# A Helical Minibinder Against a DUF995 Domain-Containing Protein

The target is a DUF995 domain-containing protein from Hyphomicrobiales, possibly one domain of it: MSGFRTLMLLGAIAGAVSTLSSGAEAAQSKMTKPPVDSTPLTSEELFKLYNNRSWIWKEGAGYFAVKQRQFNAWTAEGKGSYGLGHWFLTDPGKLCFKATWYAKAGNAIALTCFSHRKKGNVVFQKREPEGEWYAFKTAPASLSDEYRKVRPGDYVTARFNRVRTRLSQ

The starting binder is a 70-residue helical minibinder: MEIYEFKDSEEEMDFIEELSKKSKKLALAILEKMDELDDEKLNKILVSKLYVAYKEGKSPEELIEIVKNF

Predicted complex (target, then binder):
Amino acid sequence: MSGFRTLMLLGAIAGAVSTLSSGAEAAQSKMTKPPVDSTPLTSEELFKLYNNRSWIWKEGAGYFAVKQRQFNAWTAEGKGSYGLGHWFLTDPGKLCFKATWYAKAGNAIALTCFSHRKKGNVVFQKREPEGEWYAFKTAPASLSDEYRKVRPGDYVTARFNRVRTRLSQ
Amino acid sequence: MEIYEFKDSEEEMDFIEELSKKSKKLALAILEKMDELDDEKLNKILVSKLYVAYKEGKSPEELIEIVKNF
Repeated sequence: MSGFRTLMLLGAIAGAVSTLSSGAEAAQSKMTKPPVDSTPLTSEELFKLYNNRSWIWKEGAGYFAVKQRQFNAWTAEGKGSYGLGHWFLTDPGKLCFKATWYAKAGNAIALTCFSHRKKGNVVFQKREPEGEWYAFKTAPASLSDEYRKVRPGDYVTARFNRVRTRLSQ
Repeated sequence: MEIYEFKDSEEEMDFIEELSKKSKKLALAILEKMDELDDEKLNKILVSKLYVAYKEGKSPEELIEIVKNF
């Protein structure tokens, strides 16, 4: 038995995203190729989706701050961890955050990226490099959309600070 | 008119999660309105109004009406 959950520390954001589809699989199809006739989101469109917003996942959350494009995050997996770094937008249609993740066992740097494409009123998302495309944001809106977990404002920093303080003891 | 001030954003988020467990329709209404407003100050006022109404015993349907009219 491996016993070692390498994905927990280095892939904390990845683990959260990989669990997002379990509740919505019946309503969404996943694709290995980009949706036919889709186009990448522009940097302006991506900025509006993420700037000053918190992405709440199953066992953690990350905040995309306005100031200096800071990224603050926490996870509850294992004994918990927190991430501190920056987010940025790059072509084509890609949101990334690069953070140092701190846990009891140590720390590690991770780069996490998501690609976004649109077709009509639907935004599709894929975790890089080898994730599948899925409907991220639909119209009319659905609670099954992962976008419903991306909320305006900072819902992260209070818990981030508590985790950080706990791990410094 | 009463205004409730949450101690921090985590208390606010916990309240929104509590409402979400009560009604999926209410949850979607709140999240859509917050996204439409895209204004942290207005969103705090909305959630404060929902908190007061909820503590007064308003039903999920009545809370949805508050969201729609905001």

The structures are computed, and every change in binding reflects how a structure prediction model rated the variant's interface; nothing was measured.

The site on the target is rich in positive charge. Arg53, Arg148, Arg151, Arg159 and Arg162 all lie within it, along with Lys48 and Lys149. Between them are greasier surfaces: Tyr155, Ile56, Leu143, Ala141 and Trp74. In the starting model, the binder's helix 1 ran along Tyr155, with Glu10 reaching Arg159 and Arg162. Helix 2 covered Leu143 and Arg151 and placed Asp35 against Arg53 and Tyr147. Asp38, in the following loop, also paired with Arg53, and Glu40 at the start of helix 3 rested on Gly153.

## 1. I30L/M34L/N43S

These swaps fell on helices 2 and 3 of the binder. Met34 lay against the target's Tyr155, Asn43 only brushed Pro152, and Ile30 had no steady contact. Two swaps exchanged one greasy side chain for another, while N43S shortened a polar one. The variant was predicted to bind far worse, and the starting design remained the current lead. The model settled on no reliable placement, so there were no new contacts to read. Such mild changes offer no obvious chemical reason.

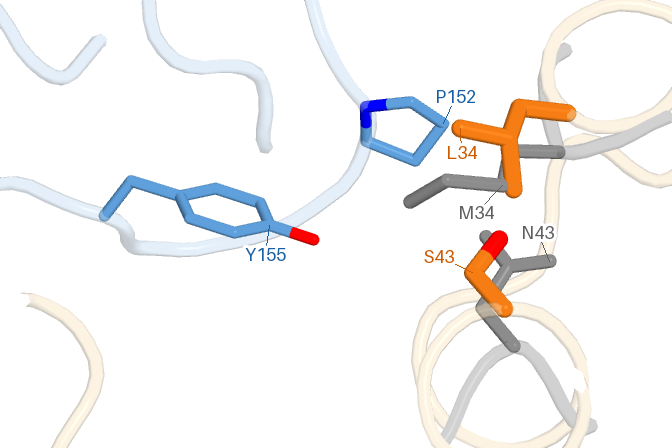
M34L and N43S near the target's Pro152 and Tyr155, with the old side chains gray, the new ones orange and the target's residues blue. Here and below, any dashes link polar atoms that lie close in one sampled model; the text goes by what most predictions agree on, which may be fewer bonds.

## 2. E10R/N43S

Glu10, on helix 1, lay against the target's Arg159 and formed a salt bridge with Arg162. The E10R swap reversed its charge. N43S again shortened the side chain that grazed Pro152. This was a much poorer predicted binder, and the lead did not change. No dependable pose emerged, but an arginine facing Arg159 and Arg162 would probably be repelled where glutamate had been attracted.

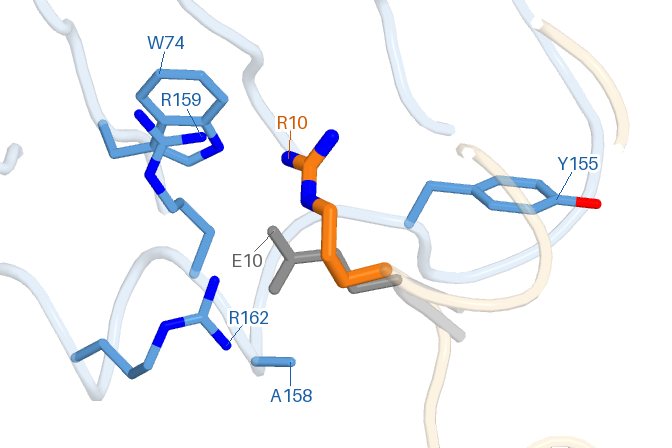
E10R, laid onto the earlier design's pose, with the target's Trp74, Tyr155, Ala158, Arg159 and Arg162.

## 3. E12L/I30L/M34L

Glu12, on helix 1, both hydrogen-bonded to and lay against the target's Tyr155. Leucine there gives up charge for a greasy surface. Ile30 still had no steady partner, and Met34 still touched Tyr155. Predicted affinity was higher, and all three swaps were carried forward. Leu12 now rested on both Arg151 and Tyr155, while Leu34 made only light contact with Arg151 and Pro152. Elsewhere, Asp8 paired with Arg159, though Glu10 lost its bridge to Arg162. Leucine probably suits the broad face of Tyr155, but the three swaps were not separated.

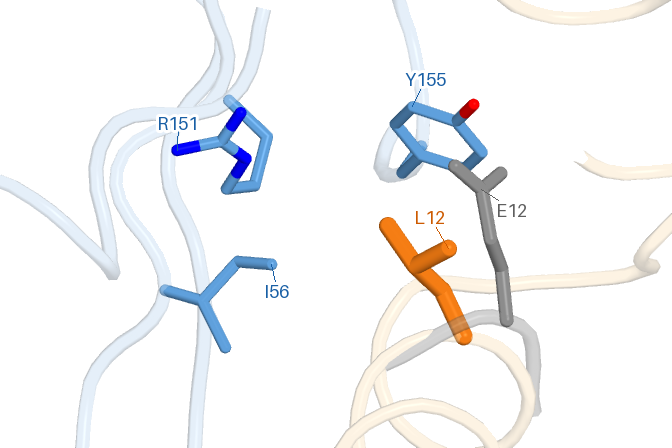
E12L beside the target's Ile56, Arg151 and Tyr155, with the old binder laid onto the new pose.

## 4. L28W/D35H/D38Y

In the current lead, Leu28 on helix 2 covered the target's Ala141 and Leu143. Asp35 formed salt bridges with Arg53, Arg148 and Arg151 and lay against Tyr147, while Asp38 paired with Arg53. The swaps enlarged the first side chain and replaced both aspartates with aromatic residues. Predicted binding was severely impaired, so none was kept. The model gave no trustworthy pose. A likely contributor is the loss of two negative charges from a cluster of arginines, although L28W cannot be ruled out.

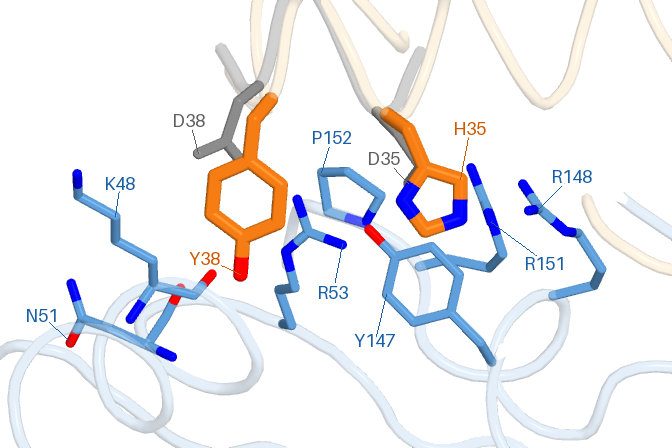
D35H and D38Y, laid onto the earlier design's pose, near the target's Lys48, Asn51, Arg53, Tyr147, Arg148, Arg151 and Pro152.

## 5. F6M/E40T

Phe6, in the binder's first loop, made slight contact with the target's Tyr155. Glu40, on helix 3, lay against Gly153 and hydrogen-bonded to the backbone of Asp154. One swap traded an aromatic side chain for a flexible one; the other removed a charge. The variant was predicted to bind better and became the current lead. Met6 touched Tyr155 as lightly as before, Thr40 only grazed Asn52, and Leu28 gained contact with Arg148. Since Glu40's contacts were lost, the interface does not clearly account for the gain.

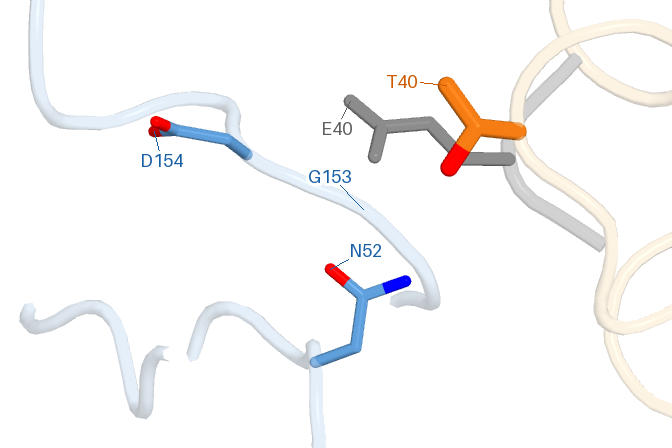
E40T near the target's Asn52, Gly153 and Asp154.

## 6. K7F/M13F/D35E

Lys7, in the first loop, lightly touched the target's Asp154, Tyr155, Val156 and Ala158. Met13 on helix 1 lay against Ile56, and Asp35 held its three arginines and Tyr147. Two swaps introduced phenylalanine; D35E kept the charge on a longer side chain. The variant was a far poorer predicted binder, and the lead stood. With no settled pose, the cause is open. Loss of charge at position 35 cannot be the reason, since glutamate retains it.

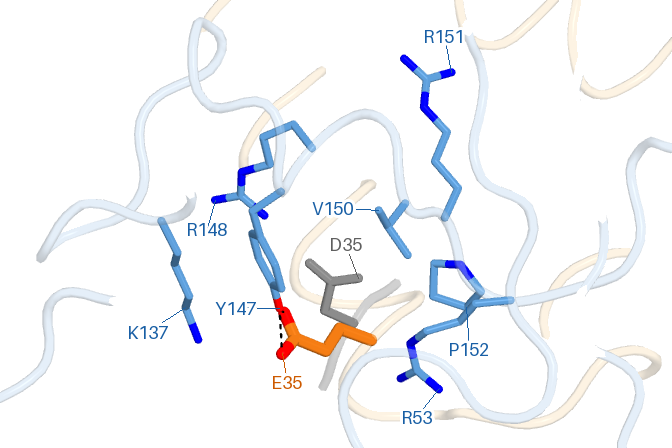
D35E near the target's Arg53, Lys137, Tyr147, Arg148, Val150, Arg151 and Pro152.

## 7. E10M/L31E

By now Glu10 lay against the target's Trp74 and paired with Arg159. Leu31, on helix 2, covered Arg148 and Arg151, and its backbone hydrogen-bonded to Arg151. The swaps removed a charge at one position and added one at the other. Predicted affinity was much lower, and neither swap was kept. No reliable arrangement was found. Methionine cannot form Glu10's salt bridge, which may have contributed, but the effect of L31E cannot be separated from it.

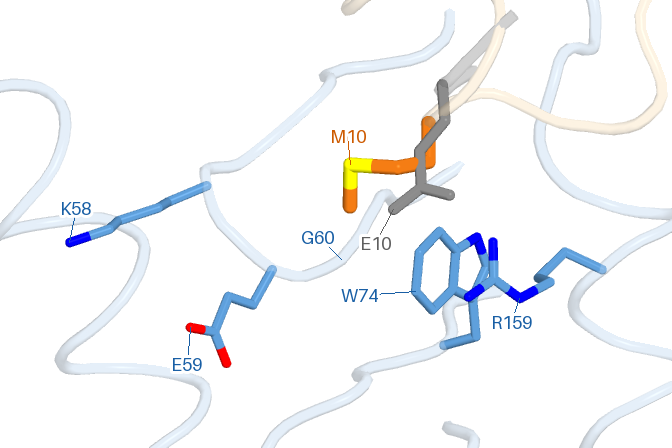
E10M near the target's Lys58, Glu59, Gly60, Trp74 and Arg159.

## 8. K7R/E10T

Lys7 still made light contact with the target's Asp154, Tyr155, Val156 and Ala158, and Glu10 still joined Trp74 and Arg159. K7R preserved positive charge, while E10T replaced a charged side chain with a small polar one. Predicted binding was about the same, and the current lead was retained. Arg7 reproduced the old contacts, and Thr10 hydrogen-bonded to Arg159. Glu32 and Lys44 gained polar contacts with Arg148 and the backbone of Asp154, whereas Leu28 lost Arg148. These gains may have offset the missing salt bridge.

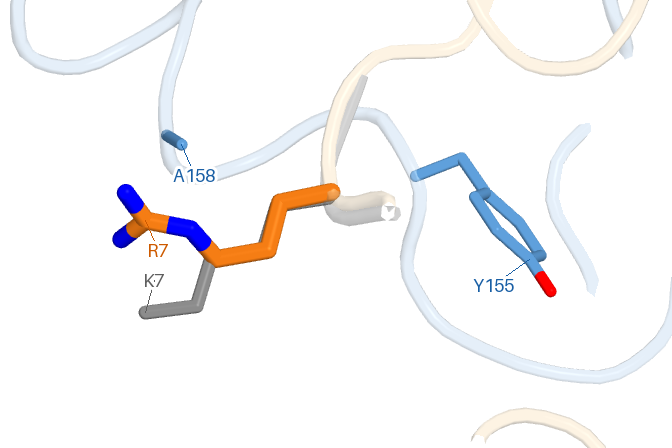
K7R beside the target's Tyr155 and Ala158.

## 9. L12F/D35Y

Leu12 rested on the target's Arg151 and Tyr155; Asp35 bridged Arg53, Arg148 and Arg151 and lay against Tyr147. Both swaps introduced large aromatic side chains, and D35Y also removed a charge. The variant was predicted to bind far worse and was set aside. No firm pose was available for comparison. Tyrosine cannot replace aspartate's salt bridges, a plausible part of the loss, but L12F was tested alongside it.

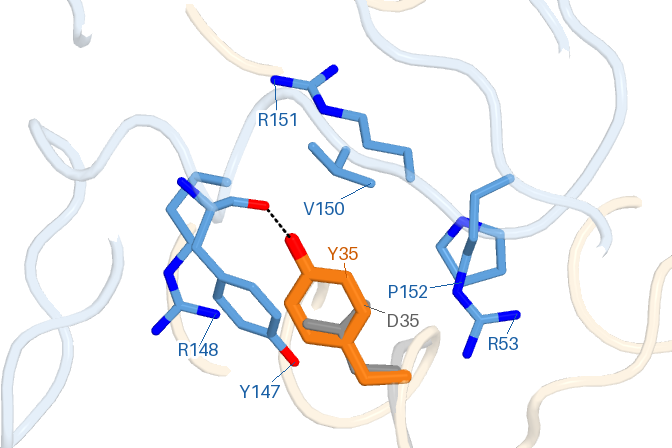
D35Y near the target's Arg53, Tyr147, Arg148, Val150, Arg151 and Pro152.

## 10. L12V/K24I/L28F

Leu12 held its place on the target's Arg151 and Tyr155. On helix 2, Lys24 lay against Leu143, and Leu28 touched Ala141, Leu143 and Arg148. The swaps shortened the first, made the second greasy and gave the third an aromatic ring. This was a much weaker predicted binder, leaving the lead unchanged. The model could not place it with confidence. Valine's smaller side chain may cover Tyr155 less fully, but the fault could lie with any of the three.

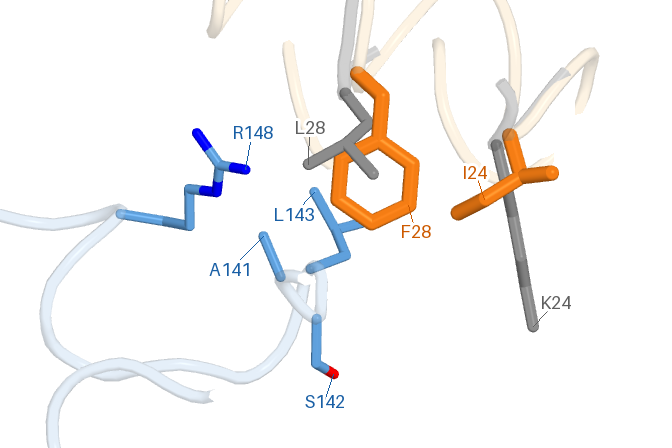
L28F and K24I near the target's Ala141, Ser142, Leu143 and Arg148.

## 11. K24D/L34K

Lys24 lay against the target's Leu143, while Leu34 lightly touched Arg151 and Pro152. One swap reversed a charge, and the other put a positive charge where a greasy side chain had been. Binding was predicted to be greatly impaired, and both were dropped. No confident contacts replaced the old ones. Lysine at position 34 would probably be unwelcome so near Arg151, though K24D may share the blame.

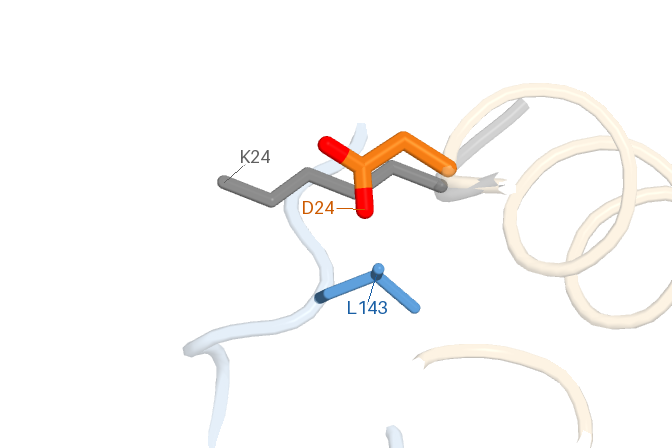
K24D, laid onto the earlier design's pose, beside the target's Leu143.

## 12. L12R/L31D

Leu12 covered the target's Arg151 and Tyr155. Leu31 lay along Arg148 and Arg151, with a backbone hydrogen bond to the latter. L12R added positive charge to helix 1, and L31D added negative charge to helix 2. Predicted affinity fell sharply, and the lead was unchanged. Asp31 did form salt bridges with Arg148 and Arg151, but Arg12 only skimmed Tyr155. The binder also shifted, losing Asp8's bridges to Arg159 and Arg162. New salt bridges evidently did not compensate in the model, perhaps because greasy cover was lost.

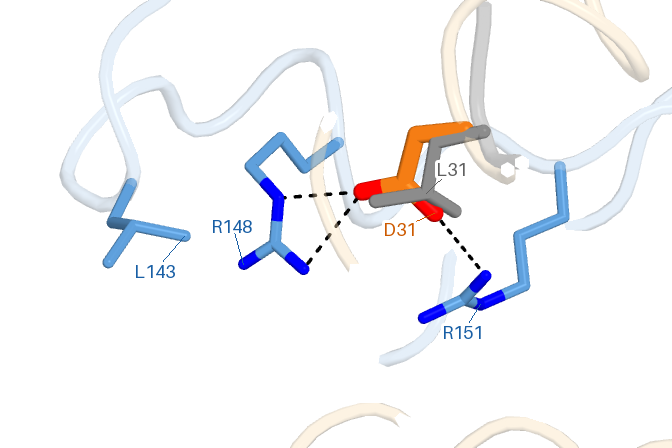
L31D near the target's Leu143, Arg148 and Arg151.

## 13. L12N/D38E

Leu12 was still set against the target's Arg151 and Tyr155, and Asp38 paired with Arg53. L12N made helix 1 more polar there; D38E lengthened an acidic side chain. The variant was a far worse predicted binder, and neither swap advanced. Glu38 kept its bridge to Arg53, but Asn12 touched only Tyr155. The pose shifted again, and Asp8 lost both arginine partners. Asparagine's polarity probably makes it a poorer match for this greasy contact.

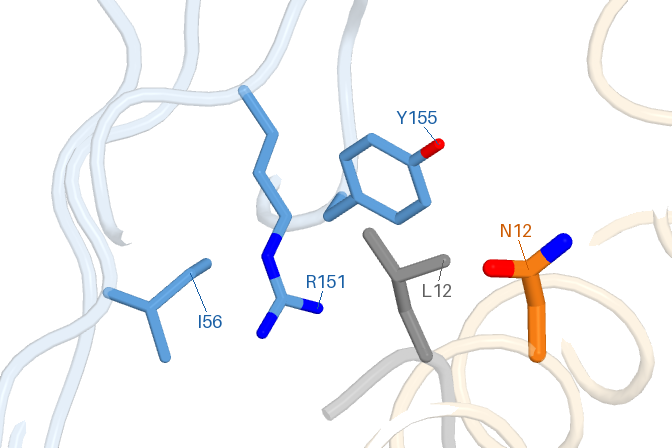
L12N beside the target's Ile56, Arg151 and Tyr155.

## 14. L28F/T40E/N43S

Leu28 touched the target's Ala141, Leu143 and Arg148. Thr40 grazed Asn52, and Asn43 made slight contact with Pro152. The swaps placed a ring on helix 2, restored glutamate at position 40 and shortened residue 43. The variant was predicted to bind better, and all three were carried into the new lead. Phe28 concentrated on Leu143, Glu40 regained Gly153 and the backbone of Asp154, and Ser43 brushed Pro152 and Tyr155. Glu32 also paired with Arg148, and Lys44 reached the Asp154 backbone. The added polar contacts may have helped, but no one swap can claim the gain.

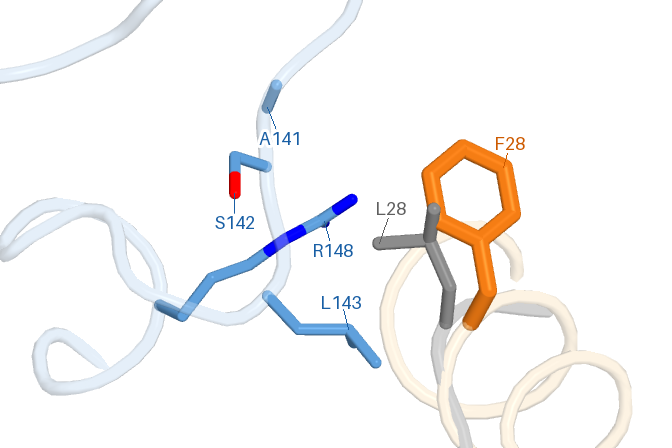
L28F near the target's Ala141, Ser142, Leu143 and Arg148.

## 15. A27S/L31F/K44M

Ala27, on helix 2, lay against the target's Leu143, and Leu31 covered Arg148 and Arg151. Lys44, on helix 3, touched Tyr155 and hydrogen-bonded to the backbone of Asp154. The swaps added a hydroxyl, a ring and an uncharged greasy chain, respectively. Predicted binding was far poorer, so the lead stayed in place. No pose could be trusted. Methionine cannot supply Lys44's side-chain hydrogen bond, which may be one part of the loss.

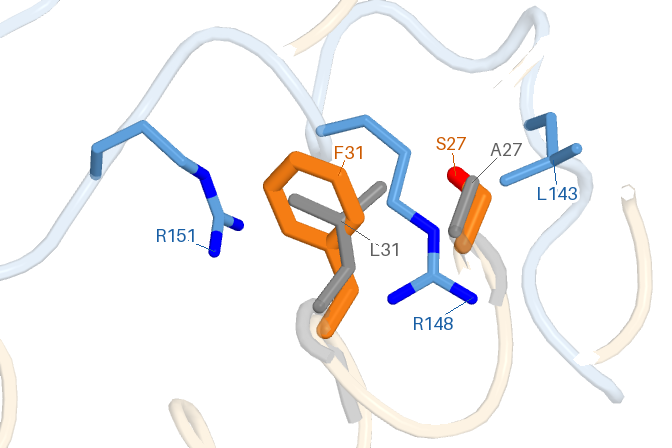
L31F and A27S, laid onto the earlier design's pose, near the target's Leu143, Arg148 and Arg151.

## 16. S9A/L12M/A27S

Ser9, at the start of helix 1, lay against the target's Ile56 and Tyr155, with a backbone-to-backbone hydrogen bond to Tyr155. Leu12 covered Arg151 and Tyr155, and Ala27 met Leu143. All three swaps were modest in size. Even so, the variant was predicted to bind much worse and was not adopted. The new residues kept all of those contacts, but Asp8 lost Arg159, Leu31 lost Arg151 and Asp35 lost Arg53. The contacts do not show why such small changes had this wider effect.

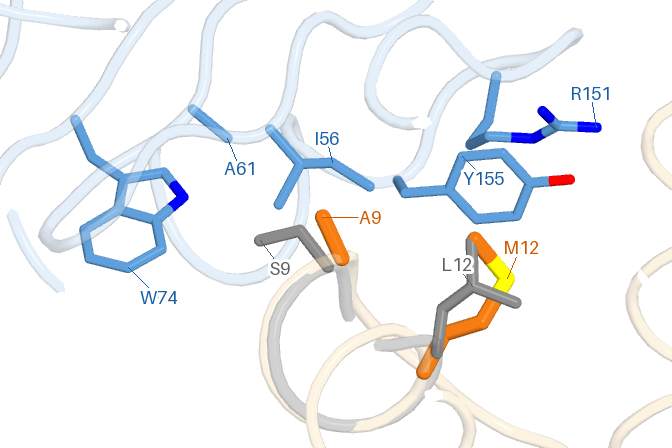
S9A and L12M near the target's Ile56, Ala61, Trp74, Arg151 and Tyr155.

## 17. K7F/L31M/E32I

Lys7 lay against the target's Ala158, Leu31 covered Arg148 and Arg151, and Glu32 formed a salt bridge with Arg148. The swaps exchanged two charged side chains for greasy ones and leucine for a more flexible residue. Predicted affinity was far lower, and the lead held. Phe7 found no steady partner, Met31 kept both arginines, and Ile32 just grazed Arg148. Losing Glu32's charge beside Arg148 is a likely contributor, although Ser9 also lost its contacts with Ile56 and the Tyr155 backbone.

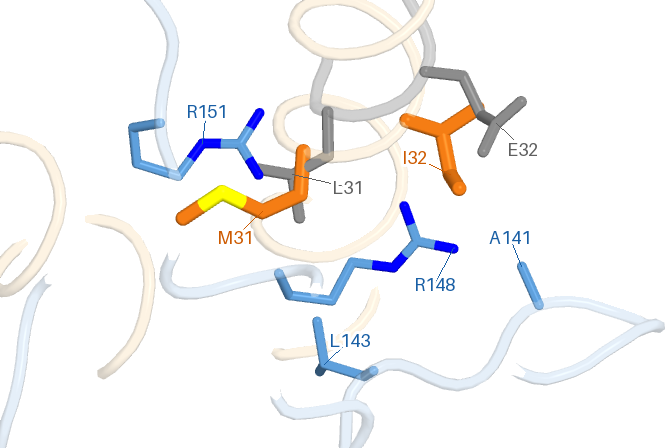
L31M and E32I near the target's Ala141, Leu143, Arg148 and Arg151.

## 18. S9A/L12K/F28L

Ser9 and Leu12 retained their places around the target's Ile56, Arg151 and Tyr155, while Phe28 lay against Leu143. The swaps removed a hydroxyl, introduced a positive charge and returned position 28 to leucine. The result was a dramatically poorer predicted binder, and none was kept. The model offered no dependable pose. Lysine at position 12 would probably be repelled by Arg151, but its effect was not isolated.

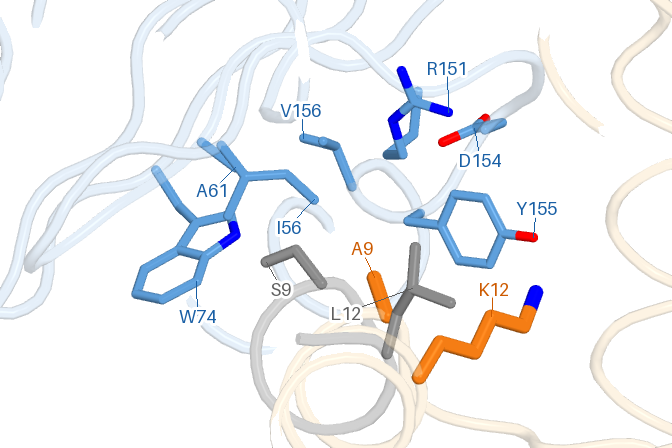
S9A and L12K, laid onto the earlier design's pose, near the target's Ile56, Ala61, Trp74, Arg151, Asp154, Tyr155 and Val156.

## 19. L12V/S20Q

Leu12 lay against the target's Arg151 and Tyr155, and Ser20, farther along helix 1, lightly touched Leu143. One swap trimmed a greasy side chain; the other lengthened a polar one. The variant was predicted to bind far worse, leaving the lead intact. Again there was no settled pose. Valine's reduced reach is a possible reason, but S20Q could also have contributed.

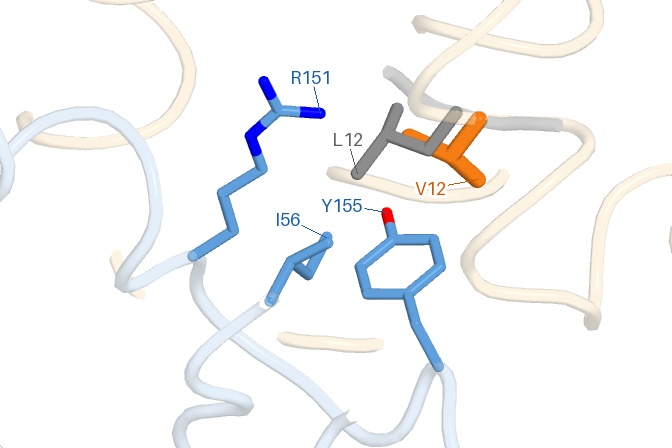
L12V near the target's Ile56, Arg151 and Tyr155.

## The final design

The overall best was the variant from trial 14, predicted to bind far better than the starting design. It carries F6M, E12L, L28F, I30L, M34L and N43S, with the original Glu40 restored: MEIYEMKDSEELMDFIEELSKKSKKLAFALLEKLDELDDEKLSKILVSKLYVAYKEGKSPEELIEIVKNF

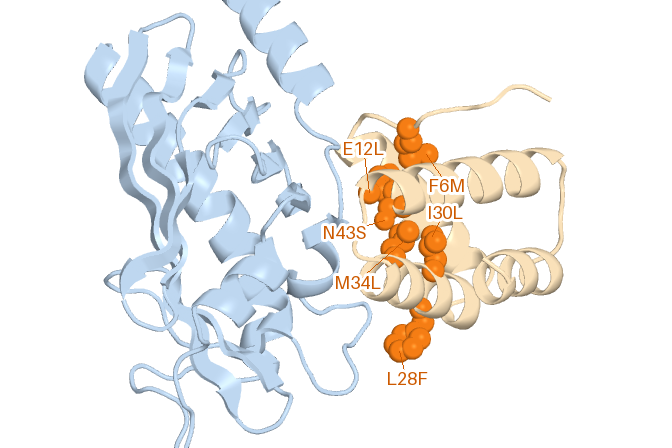
The whole final complex, with the target pale blue, the binder pale orange and the side chains that differ from the start shown as orange spheres.

## What this target wants from a binder

The predictions favor acidic side chains facing the target's arginines. In the final model, Asp8 and Glu10 meet Arg159, Asp35 joins Arg53, Arg148 and Arg151, Glu32 pairs with Arg148, and Asp38 with Arg53. Position 35 looks demanding: histidine, tyrosine and even glutamate all appeared in much poorer variants, though always with other swaps. Position 10 is more tolerant, since threonine, tested with K7R, left the prediction about level.

Between these charges, the target favors greasy cover. Leucine at position 12, against Tyr155 and Arg151, is the best-supported choice: phenylalanine, valine, methionine, asparagine, arginine and lysine all came in far poorer variants, never alone. Leu31 covers Arg148 and Arg151, and acidic, aromatic and methionine replacements there fared no better. Against Leu143, phenylalanine at position 28 did well in one combination and badly in another, so its value depends on context or on its companions.

Helix 3 adds polar reach through Lys44 and Glu40, both to the backbone of Asp154. Glu40 is helpful but not proven essential, because both its removal and its return accompanied gains.

The clearest things to avoid are positive charge facing the arginines and the loss of acidic partners there. Extra acid is not automatically useful either: Asp31 made salt bridges in a variant that was still predicted to bind far worse. Because every variant combined swaps, these remain leanings, best tested one position at a time.